A nanobody against a PaaI family thioesterase

The starting design is a nanobody modelled against a PaaI family thioesterase from Pseudomonadota, with its CDRs gathered around a loop near the target's N-terminus. All structures and outcomes here are computed rather than measured, so any statement about binding is a prediction.

Target sequence: MLALPEGYVPFHRSGPFLDLVGPLYERLDGDSLLLGLRVEDRHCNRRGFVHGGLLVTLADLVLGYNLVRRGGNGGGITVNLSTDFAGSARPGDWLEARADVQKASGSVAFANCYICVGERRIVRASGIFHIPAPRS

Starting nanobody: QVQLVESGGGLVQAEGSLRLSCLVSGDSIDNALLGWYRQAPGKQREFVARIFDPRYINYADSVRGRFTISKDNSKKTLYLQMGSLQPEDTAVYYCRLRYRRVYWGQGTQVTVSS

Predicted starting complex, target first:
Amino acid sequence: MLALPEGYVPFHRSGPFLDLVGPLYERLDGDSLLLGLRVEDRHCNRRGFVHGGLLVTLADLVLGYNLVRRGGNGGGITVNLSTDFAGSARPGDWLEARADVQKASGSVAFANCYICVGERRIVRASGIFHIPAPRS
Amino acid sequence: QVQLVESGGGLVQAEGSLRLSCLVSGDSIDNALLGWYRQAPGKQREFVARIFDPRYINYADSVRGRFTISKDNSKKTLYLQMGSLQPEDTAVYYCRLRYRRVYWGQGTQVTVSS
């Protein structure tokens, strides 16, 4: 079993889909939540590269959970998620997703993320989220 | 295979202290995220504290400063030192282990009388 990269621990959230996709890991960097995942054979297409759908899932998760951390008690509802696939990953690679959440006025938020393998950025994604009326 | 058994609960007067323990059997706890949750009657189960290692410890706002989570990897035991207890802390306290899957203990009752 490969050791986790420094600072990562098992993701504290759980659920049927998270457990299906996972195991997921988290690291806190200030106010930012990073998500990590070790690519396994089951995450890959027939050619041995991580499935694009898995990458989209990781992007959606990192964006959504970072919205919750930045003050959205109910979190955001994904309205749009645009994903650019610039590279690939293989079993054994560590995927790291990092979000850049920008607060917008009203009930809409904009956010971006990158997914990397080491220093290599393999995904750029952007999302638009509806923020349900908070209890504030 | 993994089993979690809580102990240390009981009846205590307000401002008192209790120490909860959770013994994990079936595997090591070195790579697991361990935590305490509680459920008061009529309420949903809520997060209390979690620990992975000395650099990853989190508390709910309602218990910060009063409760201390710790663990002993060699004894496979998770602890919760509860101080300055109030009636609002009355609940069944559950141990949770998160690694690939989530495991829960059976719970231990803590009752704080006024």
């Amino acid at each position: 079993m490969l050791a986790l990269p420094e600072g990562y621990v098992p993701f504290h959230r759980s659920g049927p889909f998270l457990d299906l996709v996972g195991p997921l890991y988290e690291r806190l960097d200030g106010d930012s939540l990073l998500l990590g995942l070790r690519v396994e054979d089951r995450h890959c297409n027939r050619r041995g590269f991580v499935h694009g759908g898995l990458l989209v899932t990781l992007a959606d998760l990192v964006l959504g959970y970072n919205l919750v951390r930045r003050g959205g008690n109910g979190g955001g509802i994904t309205v749009n998620l645009s994903t650019d696939f610039a590279g690939s990953a293989r079993p054994g690679d560590w995927l790291e997703a990092r979000a850049d959440v920008q607060k917008a006025s009203g009930s809409v938020a904009f956010a971006n993320c990158y997914i990397c393998v080491g220093e290599r950025r393999i995904v750029r994604a952007s999302g638009i989220f509806h923020i349900p009326a908070p209890r504030s | 295979q993994v089993q979690l058994v809580e102990s240390g609960g009981g009846l205590v007067q307000a401002e008192g202290s209790l120490r909860l323990s959770c013994l994990v059997s079936g595997d090591s706890i070195d790579n697991a995220l361990l935590g305490w949750y509680r459920q008061a009657p009529g309420k949903q189960r809520e997060f209390v504290a979690r620990i992975f290692d000395p650099r990853y410890i989190n508390y709910a706002d309602s218990v910060r400063g009063r409760f201390t989570i710790s663990k002993d990897n060699s004894k496979k035991t998770l602890y919760l030192q509860m101080g300055s207890l109030q009636p609002e802390d009355t609940a069944v306290y559950y141990c949770r282990l998160r690694y690939r899957r989530v495991y829960w203990g059976q719970g231990t009752q803590v009752t704080v009388s006024s």

Residues are numbered sequentially along each chain, not by an antibody scheme. In CDR1, the nanobody's L33 rests against target P10 and H12. In CDR2, R50 lies against target H12, F52 covers V9 and P10, and R55 forms a salt bridge with E6. Its neighbour Y56 meets target V9 and hydrogen-bonds to E26 on a strand.

In CDR3, R96 hydrogen-bonds to target S14 and the backbone of H12, while R98 bonds to the backbone of F11 and R13 and pairs with D19 on a helix. Nanobody Y99, R100 and V102 touch target M1, P23 and S14, respectively. Each variant is built on, and compared with, the best design so far, called the baseline. Changes are always to the nanobody.

What happens when CDR3 takes R96Y and Y99F? R96 donates hydrogen bonds to the target loop, and Y99 leans on target M1. The variant comes out far behind in the prediction, with no dependable pose. Tyrosine may be unable to reproduce arginine's charged reach toward the backbone, though the hydroxyl lost at 99 could also contribute.

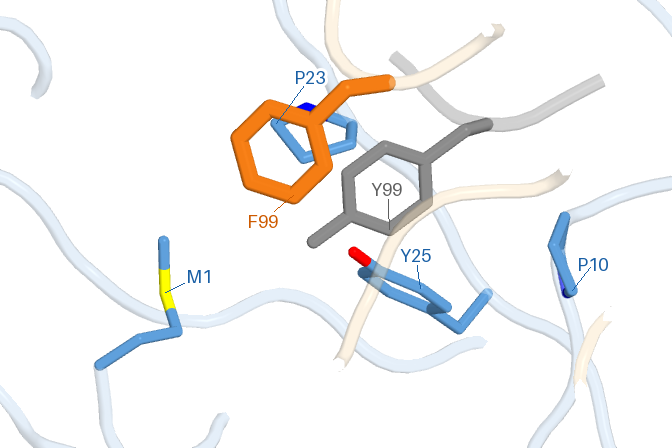
Y99F near target M1, P10, P23 and Y25, with the old side chain in gray, the new one in orange and target residues in blue. In every panel, a dashed line is a polar contact in that particular model; the description keeps to bonds found in a majority of the models.

How do the smaller, polar side chains of R50S and V102T fare? R50 lies along target H12, and V102 sits against target S14. In the prediction the pair comes out behind, and its placement is uncertain. Threonine keeps roughly valine's shape, so the likelier cost is that serine is too short to cover the histidine ring.

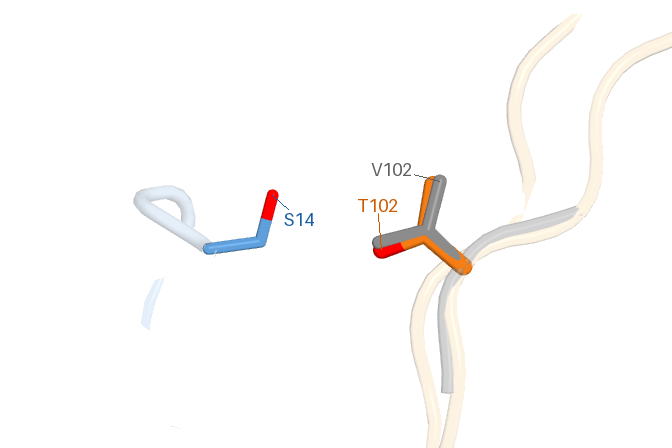
V102T beside target S14, with the variant laid onto the earlier pose.

What if the aromatic ring switches places, through L33F and F52L? L33 in CDR1 and F52 in CDR2 share target P10, with H12 and V9 on either side. This comes out far behind in the prediction, and the model cannot place the nanobody reliably. Both positions stay hydrophobic, which suggests that shape matters on this patch.

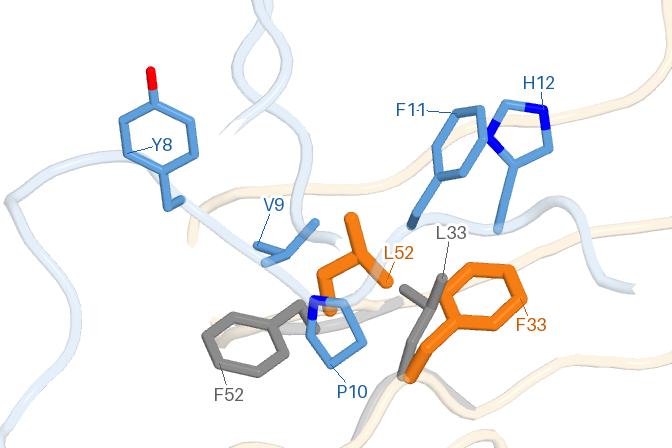
F52L and L33F along target Y8 to H12, with the variant laid onto the earlier pose.

What follows from N31L, N58Q and Y99G, one in each CDR? N31 grazes target P10, N58 has no lasting contact, and Y99 rests on target M1. Together they come out ahead in the prediction and form the new baseline.

The new contacts are faint: L31 brushes target M1 and P10, Q58 reaches toward L28 and R69, and G99 skims P10. Nanobody R100 also sits near target R42, a like charge. These contacts hardly explain the gain. Glycine may let CDR3 settle more easily, but no change can be credited alone.

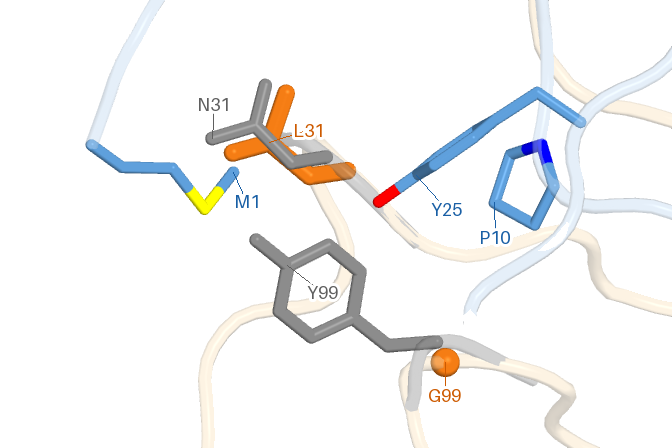
N31L and Y99G near target M1, P10 and Y25.

Where do L31Y, D53N and G99Y lead? L31 and G99 lightly touch target P10, L31 also grazes M1, and D53 in CDR2 makes no steady contact. The variant comes out behind in the prediction.

The pose shifts. Y31 spreads over target M1 to L4 and makes a backbone hydrogen bond with Y25, Y99 meets P23, and N53 stays clear. Nanobody F52 gains target L4 and Y25, and R100 presses against R42. However, L33 and R50 leave target H12, and Y56 loses its bond to E26. The added surface seems a poor trade for those central contacts.

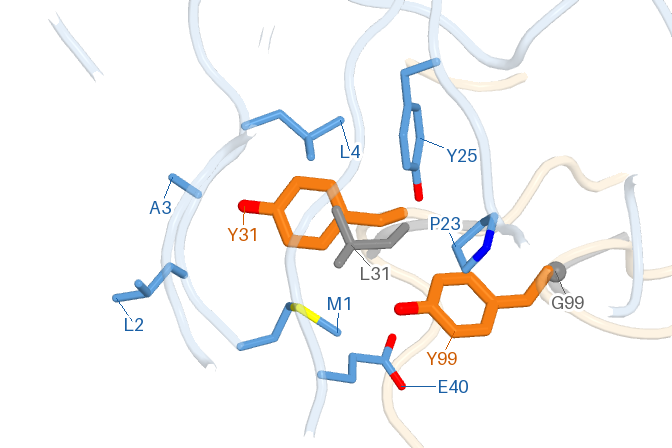
L31Y and G99Y near target M1 to L4, P23, Y25 and E40, with the old binder laid onto the new pose.

How does CDR1 respond to L31I with L33F? L31 skims target M1 and P10, whereas L33 fits against P10 and H12. The prediction has this variant coming out far behind, without a trustworthy pose. Phenylalanine at 33 has now accompanied two different changes with similar results, hinting that its ring is too bulky there.

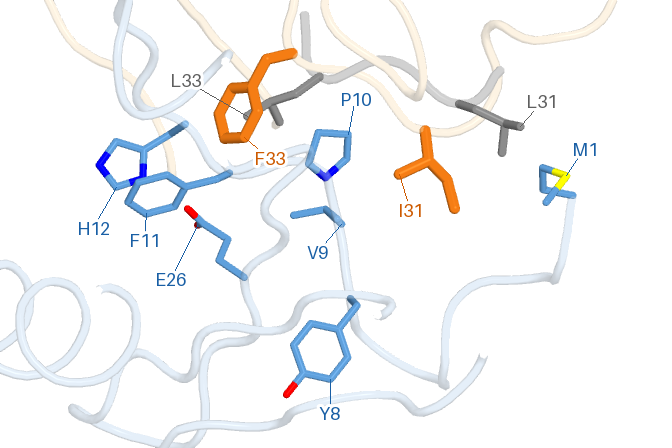
L33F and L31I near target M1, Y8 to H12 and E26.

What is the effect of Y56A and R98V? In the baseline, Y56 covers target V9, E26 and L28 and hydrogen-bonds to E26, while R98 engages the loop backbone and D19. They come out far behind in the prediction, and no clear pose emerges. Neither short side chain can hydrogen-bond, so the nanobody probably loses its hold on both strand and loop.

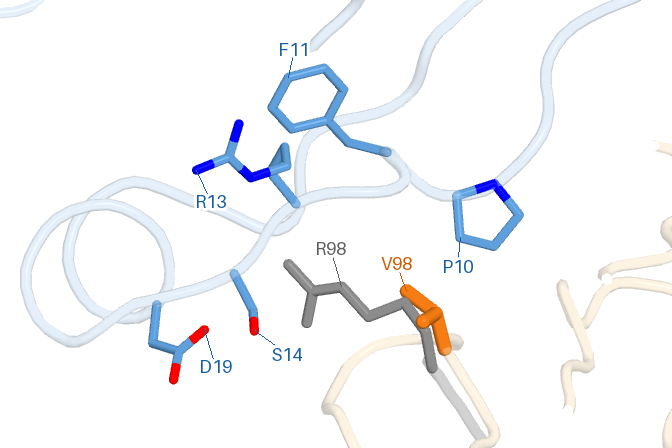
R98V near target P10, F11, R13, S14 and D19.

What about L31V with the charge reversal R50D? L31 sits at the rim by target M1 and P10, and R50 flanks target H12. Far behind is where this pair comes out in the prediction, with its pose unresolved. Aspartate, like serine, may be too short to lie along H12, and it brings a negative charge toward a region that includes target E26.

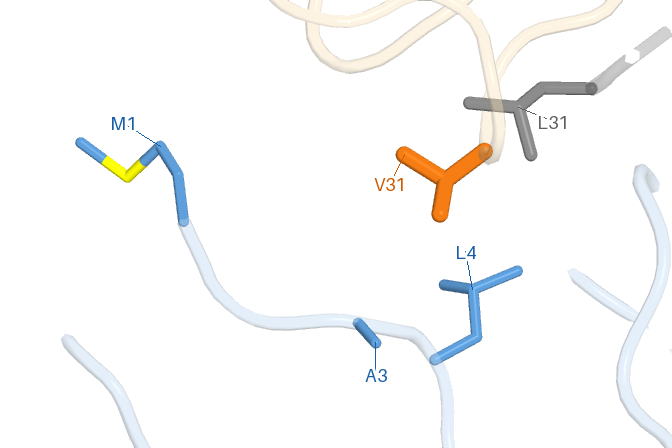
L31V near target M1, A3 and L4.

What do A32V and Q58D do at the margins? A32 in CDR1 just reaches target P10, and Q58 in CDR2 grazes target L28 and R69. The variant comes out far behind in the prediction and lacks a reliable pose. Such light contacts do not explain so large a drop. Valine might disturb CDR1, or aspartate might sit poorly by L28 despite the nearby arginine.

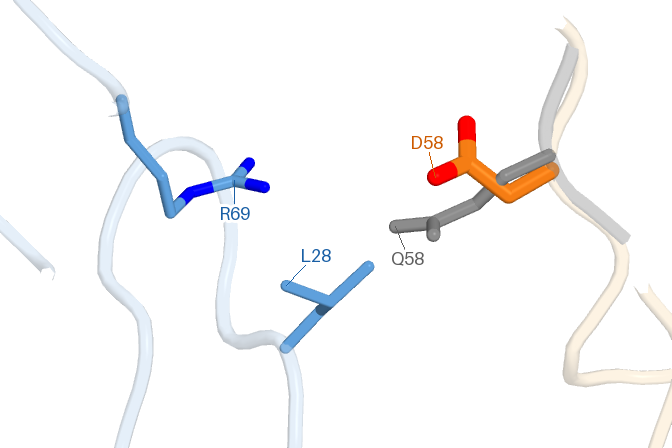
Q58D near target L28 and R69.

How does L33Y combine with R98L? L33 contacts target P10 and H12, and R98 bonds to the F11 and R13 backbone and to D19. Their replacements come out far behind in the prediction, leaving the docking uncertain. Either could be responsible, since tyrosine may crowd the loop and leucine offers its carbonyls no donor.

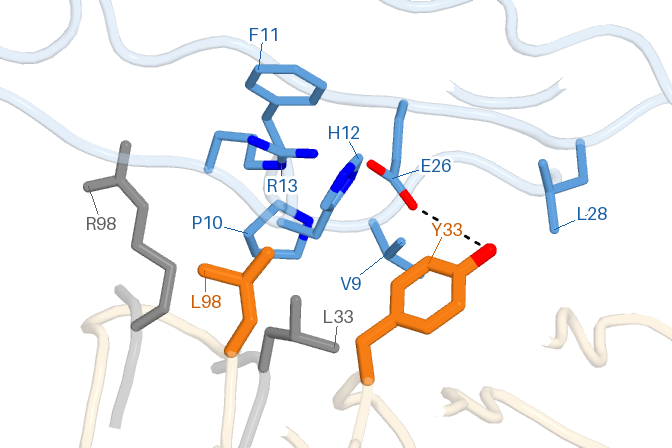
R98L and L33Y near target V9 to R13, E26 and L28.

What comes of L33P, F52L and R96L together? L33 and F52 enclose target P10, while R96 hydrogen-bonds to target H12 and S14. With all three, the design comes out far behind in the prediction and finds no convincing pose. Proline may distort the end of CDR1, while the leucines remove a flat ring and a hydrogen-bond donor. Their effects cannot be separated.

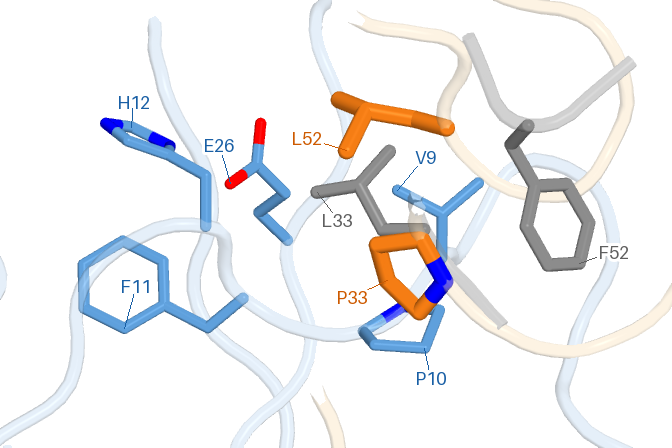
F52L and L33P near target V9 to H12 and E26, with the variant laid onto the earlier pose.

How do R98I and V102H work out in CDR3? R98 links the target loop to D19, and V102 now only brushes target S14. In the prediction this comes out far behind, and the pose is unreliable. Isoleucine joins valine and leucine in suggesting that a nonpolar side chain does not suit position 98, although histidine's bulk may add to the cost.

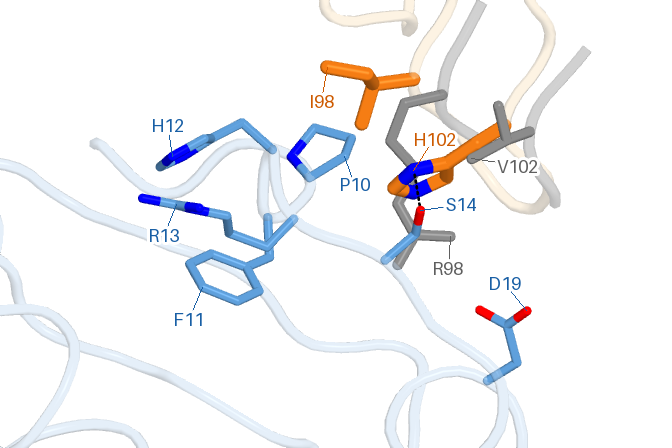
R98I and V102H near target P10 to S14 and D19.

What happens with Y56W and G99P? Y56 spans target V9, E26 and L28, and G99 passes close to target P10. The changes come out far behind in the prediction, with no settled placement. Tryptophan lacks tyrosine's hydroxyl and may not meet E26 properly, while proline could force CDR3 out of shape.

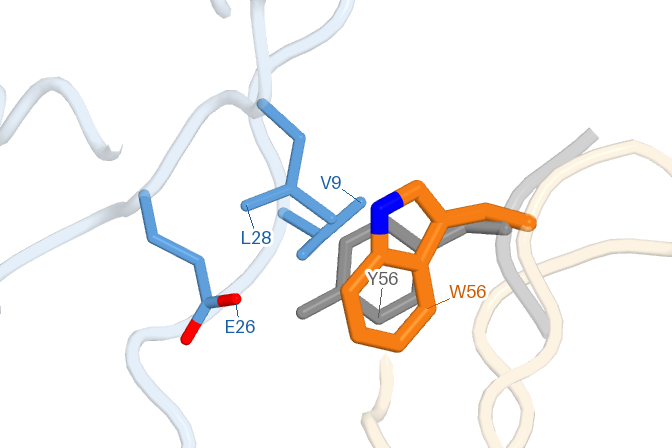
Y56W near target V9, E26 and L28, with the variant laid onto the earlier pose.

What if R50M and R96L replace the arginines around target H12? R50 lies against that residue, and R96 bonds to its backbone and to S14. This variant comes out far behind in the prediction, and the model is unsure where it sits. Methionine keeps much of arginine's length, so the loss may reflect the missing charged, hydrogen-bonding tips at one or both positions.

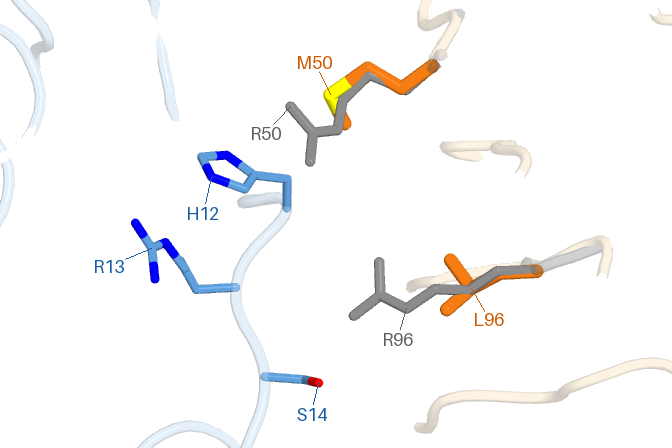
R96L and R50M near target H12, R13 and S14, with the variant laid onto the earlier pose.

How does the end of CDR3 take to R101Y and V102A? R101 has no regular target contact, and V102 grazes target S14. The pair comes out ahead in the prediction, and both changes are carried forward.

Y101 now lies against target D19, and A102 still brushes S14. Nearby, nanobody R98 settles against S14, and R100 hydrogen-bonds to the D19 backbone. The ring may help seat CDR3 against the helix, with alanine leaving it room, though neither change is tested alone.

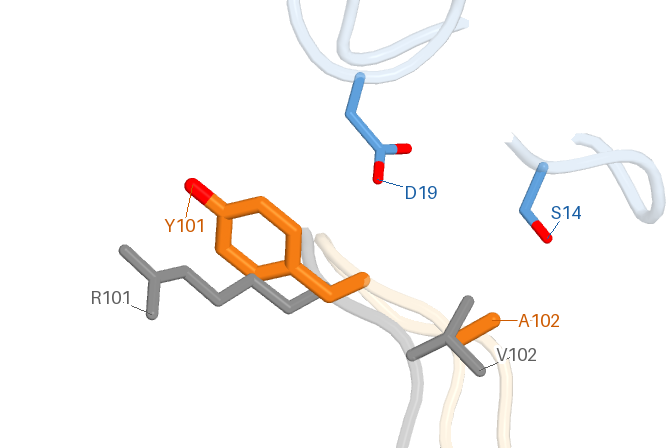
R101Y and V102A near target S14 and D19.

What results from R96P and R98Y on this baseline? R96 bonds to target H12 and S14, while R98 bonds to the F11 and R13 backbone, touches S14 and pairs with D19. The design comes out far behind in the prediction, with no credible pose. Proline cannot donate a hydrogen bond, and tyrosine's rigid ring probably cannot aim its hydroxyl as a flexible, charged chain aims its tip.

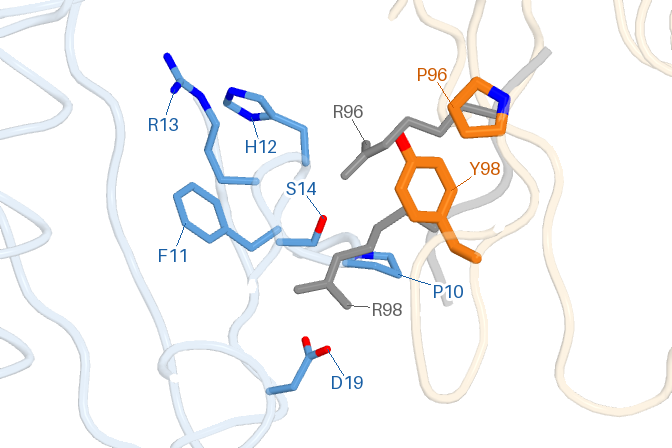
R98Y and R96P near target P10 to S14 and D19, with the variant laid onto the earlier pose.

What about R96K and R98K at the same positions? The arginines still engage the target backbone from F11 to R13, along with S14 and D19. The lysines come out ahead in the prediction and are kept.

K96 retains the bond to the target's H12 backbone but not to S14. K98 bonds to the F11 backbone and rests against F11 and S14, giving up the R13 bond and the D19 salt bridge. Lost bonds do not explain a gain, but slimmer side chains may fit the loop better while keeping a charged donor at its carbonyls.

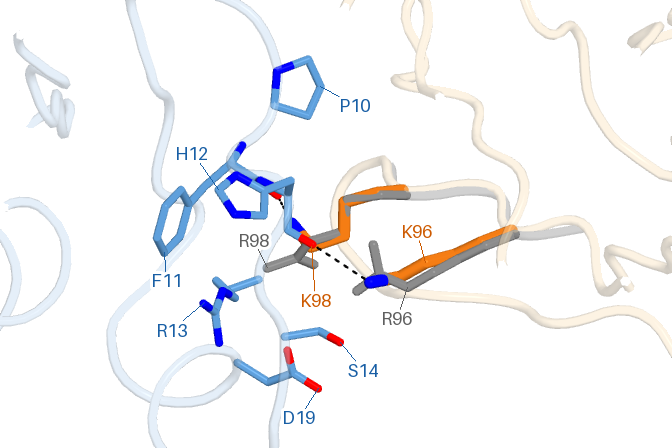
R98K and R96K near target P10 to S14 and D19.

This variant is the best overall, carrying N31L, N58Q, R96K, R98K, Y99G, R101Y and V102A. It comes out far ahead of the start in the prediction, with a confidently modelled interface.

Final nanobody: QVQLVESGGGLVQAEGSLRLSCLVSGDSIDLALLGWYRQAPGKQREFVARIFDPRYIQYADSVRGRFTISKDNSKKTLYLQMGSLQPEDTAVYYCKLKGRYAYWGQGTQVTVSS

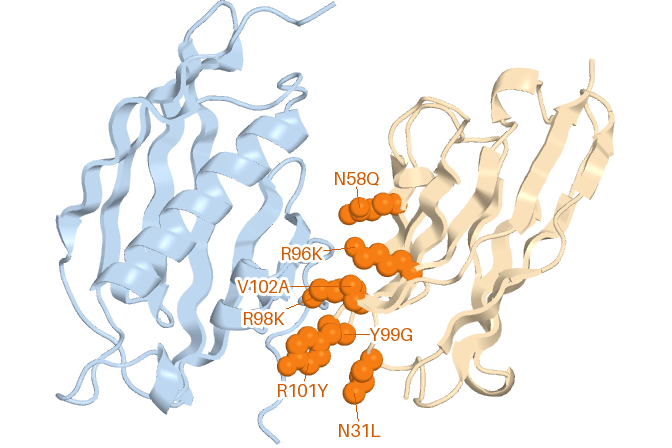
The whole final complex, with the target in pale blue, the binder in pale orange and side chains that differ from the start as orange spheres.

The predictions favor a binder that holds the target loop from V9 to S14. Long, positively charged donors at nanobody 96 and 98 suit its backbone, with paired lysines ahead of paired arginines even without the D19 salt bridge. Leucine at 33 and phenylalanine at 52 cover target P10, arginine at 50 lies along H12, and tyrosine at 56 supplies a ring and hydroxyl for V9, E26 and L28. Around this core, the favored design has Q58 against target L28, R100 and Y101 at target D19, and small residues at 99 and 102.

The predictions argue against nonpolar or aromatic replacements at 96 and 98, rings at 33, short side chains at 50, replacing F52 or Y56, and gaining contact with the target's N-terminus at the expense of H12 and E26. Because every variant combines changes, these preferences are inferred from patterns rather than established one position at a time.